The target is RaiA, a ribosome-associated translation inhibitor from Bacteroidota, possibly represented here by a single domain. Its site is a stretch of beta sheet with adjoining loops, mixing charged and aromatic side chains. The binder is a nanobody, numbered sequentially along its chain.

Target sequence: MVIDFQSTNFKADRKLLDFISSKLAKLDHFHDRIVNATVYMKVDHVPDKNNKTLEIKINVADTQLFVTEHDRTFEAATDNALMALKNQLVKYKNRQVSS

Starting nanobody: EVQLVESGGGLVQAGGSLGLSCSASGLTVSNHATGWYRQAPGKQREFVARIYRNGGMSYADTVKGRFTISRDNAKNTVYLQMNSLKPEDTAVYYCSSEVRIDEYYWGQGTLVTVSS

The nanobody's CDR3 lies against the target's strands around Lys42, Glu55 and Phe66, while CDR2 reaches the loop from Asp44 to Asn50 and the segment from Glu69 to Asp71. All structures here are computed, as is every verdict on whether binding rises, falls or holds. Each candidate is built on the best design so far, the template, and compared with it.

In the prediction, N54L with D102N appears to boost binding. The binder's Leu54 gives up a hydrogen bond to the target's Asp71 and rests against its Asn80. In CDR3, Asn102 replaces a salt bridge to the target's Lys42 with a hydrogen bond, and binder Tyr104 now bonds to that lysine too. Neutral partners may suffice there because binder Glu98 already supplies a countercharge, though neither swap is tested alone. This candidate becomes the template.

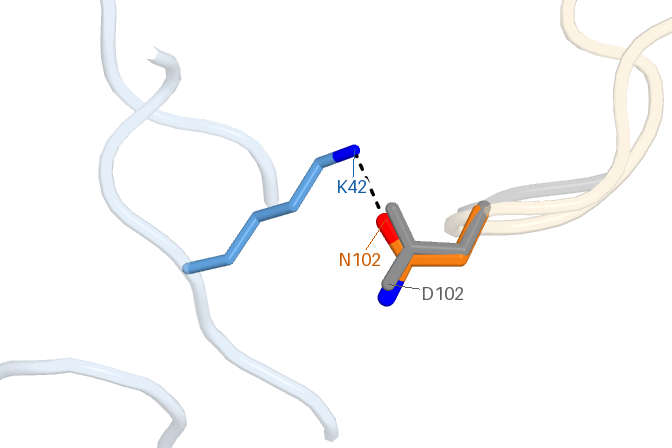
D102N beside the target's Lys42, with the old side chain in gray, the new one in orange and target residues in blue. Dashes in these pictures mark polar contacts in a single prediction; the description keeps to bonds found in a majority of the models.

The L54S, E98N, R100Y candidate is predicted to be a far weaker binder than the template, and cannot be placed reliably on the target. Binder Glu98 and Arg100 form salt bridges with the target's Lys42 and Glu55, which neutral replacements cannot do. That is a plausible cause, although Ser54 also removes the leucine that meets the target's Asn80.

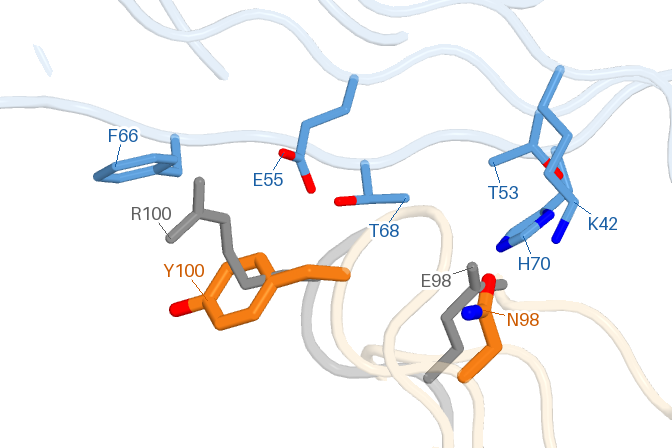
R100Y and E98N with target Lys42, Glu55, Phe66 and His70.

The computed outcome of A33T with N102Y is a large loss, with no dependable bound structure. In the template, binder Ala33 sits against target His70, and binder Asn102 bonds to target Lys42. Both replacements are bulkier, so crowding at either place is possible.

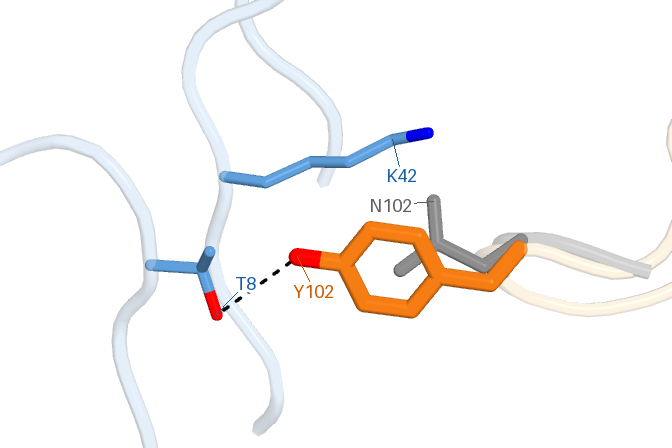
N102Y near target Thr8 and Lys42.

Following R50T and I101V, predicted binding is sharply reduced, and the docking is uncertain. Threonine cannot reproduce the salt bridge from binder Arg50 to target Asp44. Valine trims binder Ile101, which lies across the target's Tyr40, Met41, Lys42, Thr53 and Glu55. Either the lost charge or the looser fit could be responsible.

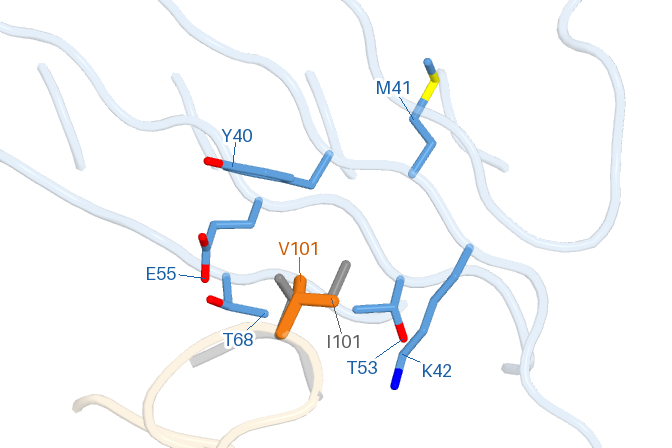
I101V among target Tyr40, Met41, Lys42, Thr53 and Glu55.

The binder is next changed by Y52I, with no net effect predicted. Isoleucine keeps the tyrosine's packing on the target's Asn50 and His70. The hydrogen bond to the Asn50 backbone is lost, but binder Arg50 makes one instead, which may explain why the ring is dispensable. The template stays.

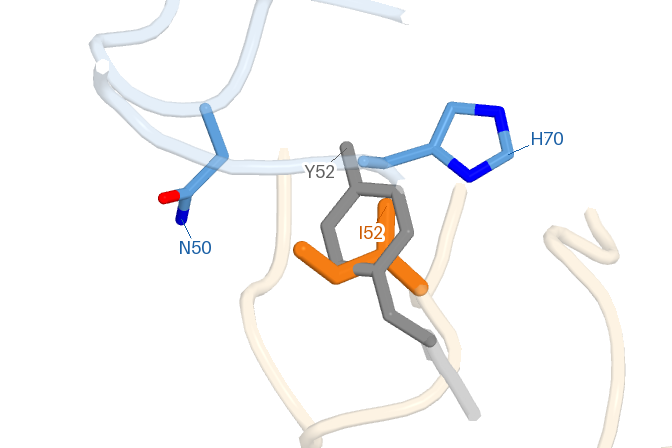
Y52I beside target Asn50 and His70.

As modelled, Y52I with R53K and L54N appears to improve binding. Binder Lys53 preserves the salt bridge to target Glu69, and the restored Asn54 leaves target Asn80 to bond with Asp71 again. Binder Ile52 packs as it did alone, while Arg50 gains contact with the target's Val46 and the backbone of its Asn50. Since Y52I alone is neutral, the gain presumably involves the other swaps or the combination. All three enter the template.

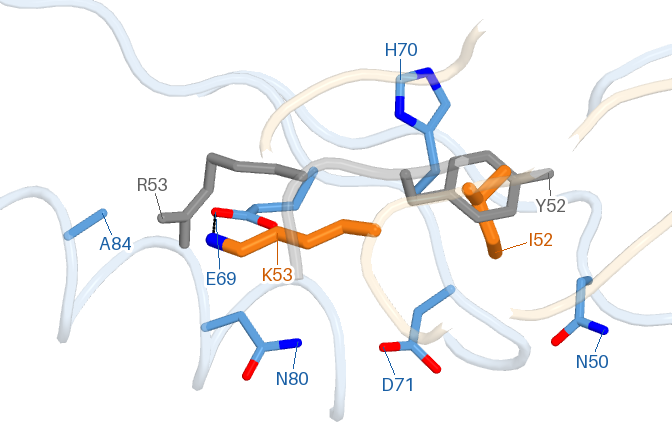
Y52I and R53K with target Asn50, Glu69, His70 and Asp71.

The I52S candidate is expected to bind more weakly than the template. Serine still touches the target's His70 but no longer its Asn50, and binder Arg50 comes away from target Val46. New contacts from binder Lys53 and Ser58 apparently do not compensate. With tyrosine and isoleucine both serving here, the position seems to need bulk.

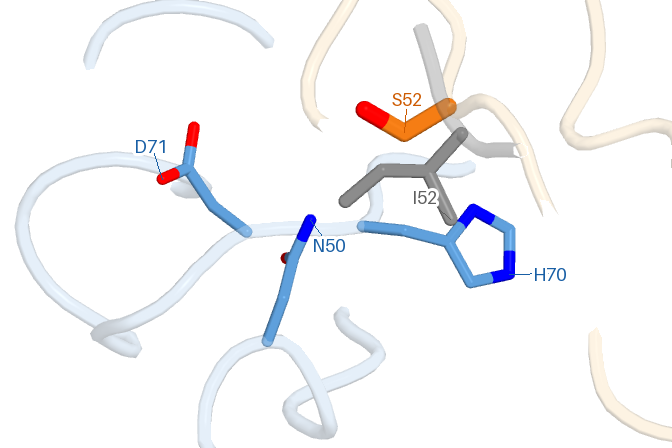
I52S near target Asn50, His70 and Asp71.

For I52Y, K53R and N54S together, the predicted outcome is a loss. Binder Tyr52 recovers its bond to the target's Asn50 backbone, while binder Arg50 loses its own, along with its contact with target Val46. Arg53 keeps the salt bridge to target Glu69, but Ser54 finds no lasting partner. Giving up the bond to target Asp71 may contribute, though the swaps cannot be separated.

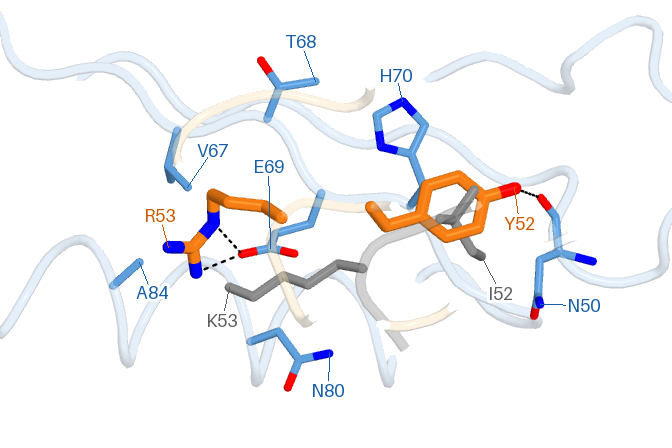
I52Y and K53R with target Asn50, Glu69 and His70.

After N54R, computed binding is essentially unaltered. The binder trades its hydrogen bond to target Asp71 for a salt bridge to Glu69 and packing on Asn80. The exchange looks even, perhaps because binder Lys53 already pairs with that glutamate. The template keeps Asn54.

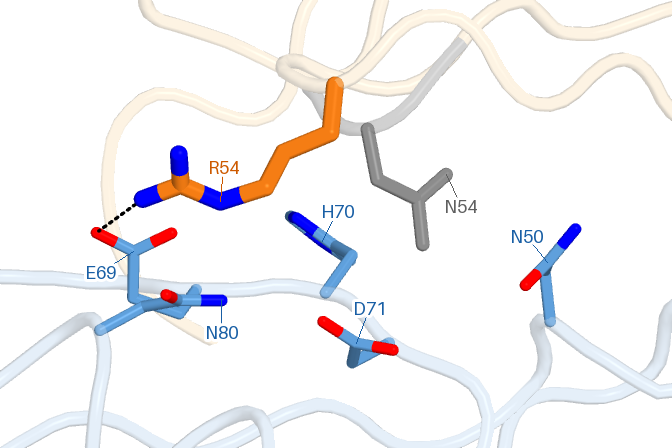
N54R among target Glu69, Asp71 and Asn80.

The swaps E98H and V99E bring a severe predicted impairment. Binder His98 still bonds to target His70 and also packs against it, but the salt bridge to target Lys42 is gone. Binder Asn102 lets go of that lysine too, and Asn54 loses target Asp71. Where valine only brushes the target's Thr68, Glu99 makes a backbone hydrogen bond. The stranded lysine is a likely cost, though the added acid may also matter.

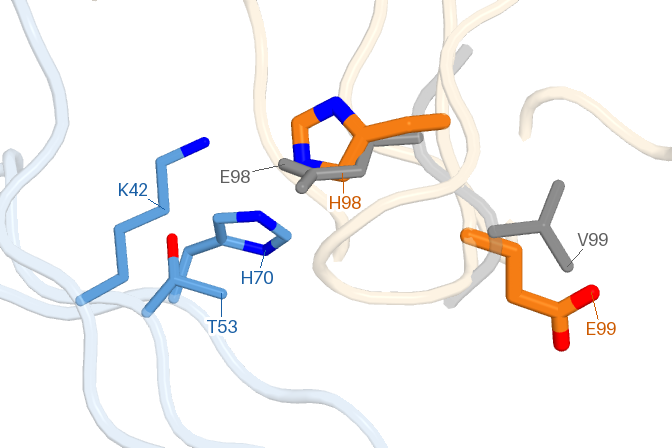
E98H and V99E with target Lys42, Thr53 and His70.

By computation, A33H with I52R and Y59A appears to compromise binding badly, leaving no trustworthy arrangement of the complex. Binder Ala33 and Ile52 both lie against target His70, so enlarging them together could overfill that space. Binder Tyr59 only grazes target Pro47, and its contacts say little about the result.

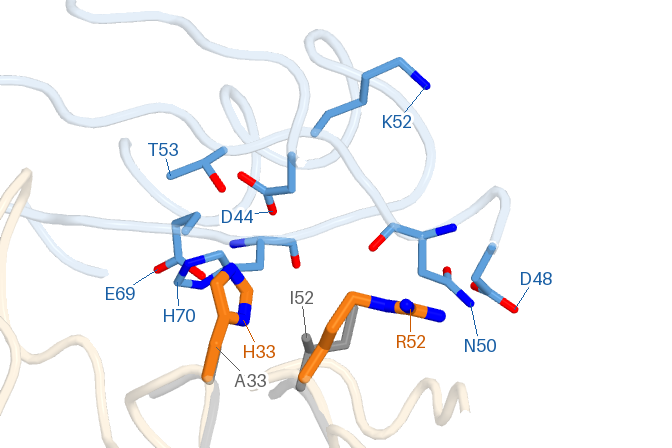
I52R and A33H near target Asp48, Asn50 and His70, with the variant laid onto the earlier design's pose.

The E98D, R100K, I101V candidate is modelled as a much weaker binder than the template, without a settled position on the target. Each swap keeps its chemical class but shortens a CDR3 side chain, where the originals reach the target's Lys42, Phe66 and the patch around Tyr40, respectively. Reach and shape may therefore matter as much as charge or hydrophobicity.

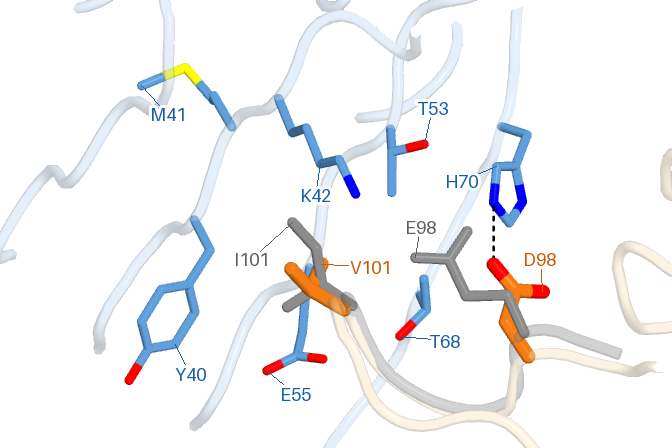
I101V and E98D with target Tyr40, Lys42, Glu55 and His70.

The expected result of N54T, S58H and Y104E is a heavy loss, and no credible complex emerges. The swaps alter the binder's hydrogen bonding to target Asp71, put a ring where little Ser58 meets target Asp48, and remove the tyrosine that bonds to target Lys42. Which matters most is unresolved.

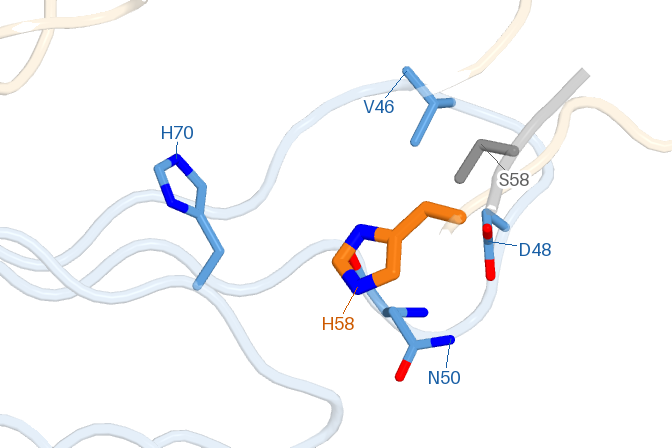
S58H near target Val46, Asp48 and Asn50.

Following T34I, predicted binding is enhanced. Neither residue at this CDR1 position makes a persistent contact with the target. Elsewhere, binder Ile52 gains packing on target Asp71, while binder Asn102 loses its packing on target Lys42 but keeps the hydrogen bond. These shifts do not clearly explain the gain. This position usually faces a nanobody's core, so isoleucine may help by steadying the loops. The swap joins the template.

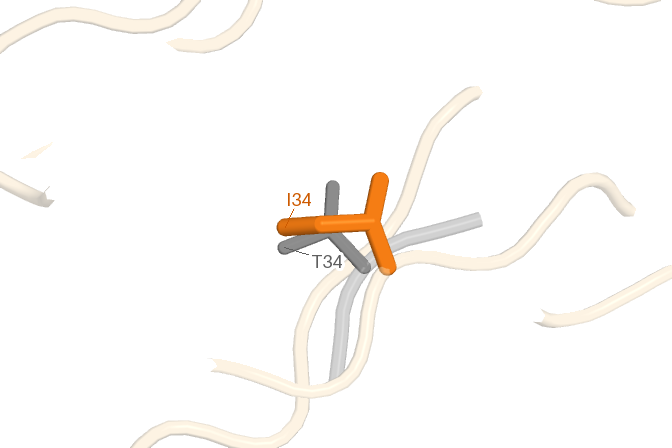
T34I, with no target residue close enough to be drawn.

The binder is changed by G56A and R100K, and predicted binding suffers. Binder Ala56 sits more firmly on target Asn50 than glycine does, but binder Ser58 loses touch with target Val46. Lys100 stays on the target's Phe66 while giving up the packing and salt bridge that arginine makes with Glu55 in this template. Arginine's longer, broader end may be needed to span both, although the alanine could share the blame.

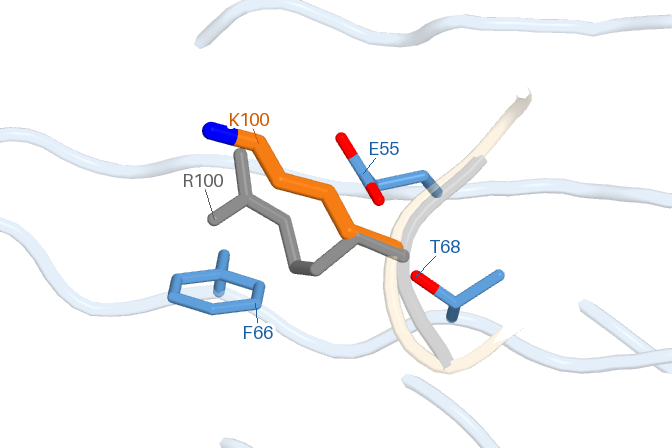
R100K beside target Glu55, Phe66 and Thr68.

In the model, N54Q with M57L and E98D appears to weaken binding greatly. Binder Gln54 moves from the target's Asn50 and Asp71 to its Glu69 and Asn80, and Leu57 remains as peripheral as methionine. Binder Ile52 and Ser58 lose contact with target Asp71 and Val46, respectively. Asp98 keeps the bond to target His70 but loses the salt bridge to Lys42, suggesting that aspartate is too short to serve both.

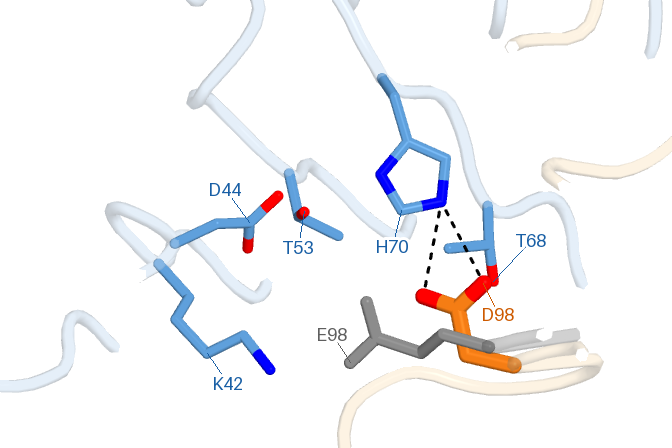
E98D with target Lys42, Asp44 and His70.

The E98L, N102G candidate is predicted to bind far more weakly than the template, and its placement is unreliable. Neither new side chain can hydrogen bond to the target's Lys42, as binder Glu98 and Asn102 do. Leucine removes an acid lying close to target Asp44, but any relief from repulsion seems to be outweighed.

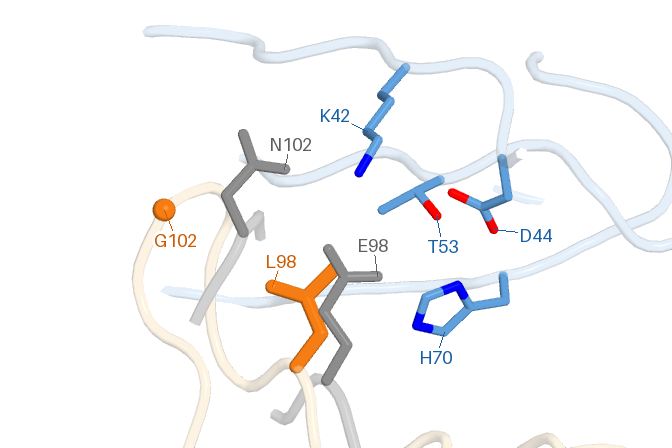
E98L and N102G near target Lys42, Asp44 and His70.

The best design overall is the template carrying T34I, Y52I, R53K and D102N. It is predicted to bind far better than the starting nanobody, with a confidently modelled interface.

Final sequence: EVQLVESGGGLVQAGGSLGLSCSASGLTVSNHAIGWYRQAPGKQREFVARIIKNGGMSYADTVKGRFTISRDNAKNTVYLQMNSLKPEDTAVYYCSSEVRINEYYWGQGTLVTVSS

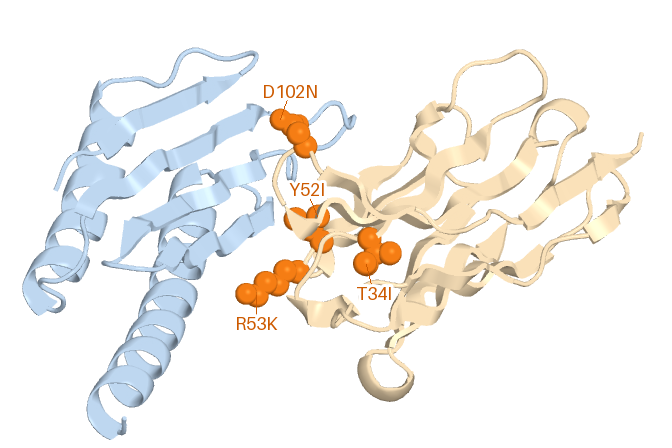
The whole final complex, with the target in pale blue, the binder in pale orange and side chains that differ from the start as orange spheres.

Against this target, the predictions favor a CDR3 with full-length side chains fitted to the strands. Binder Glu98 links target Lys42 and His70, and every candidate replacing it fares far worse, though always alongside other swaps. Binder Arg100 spans target Glu55 and Phe66, while Ile101 covers the patch around Tyr40 and bonds to Glu55 through its backbone. At binder position 102, a neutral amide appears sufficient for the target's Lys42.

In CDR2, they favor positive charges at binder positions 50 and 53, facing target Asp44 and Glu69, and a sizeable hydrophobic side chain at 52, against target Asn50 and His70. Position 54 accepts asparagine or arginine about equally. Binder Phe47 and Ser58 line the target's loop from Val46 to Asp48, and isoleucine is preferred to threonine at binder position 34, away from the interface.

The clearest single swap to avoid is shrinking binder position 52 to serine. The combined swaps also argue, less directly, against enlarging binder Ala33, shortening the CDR3 side chains, or leaving the target's Lys42 without an acidic partner.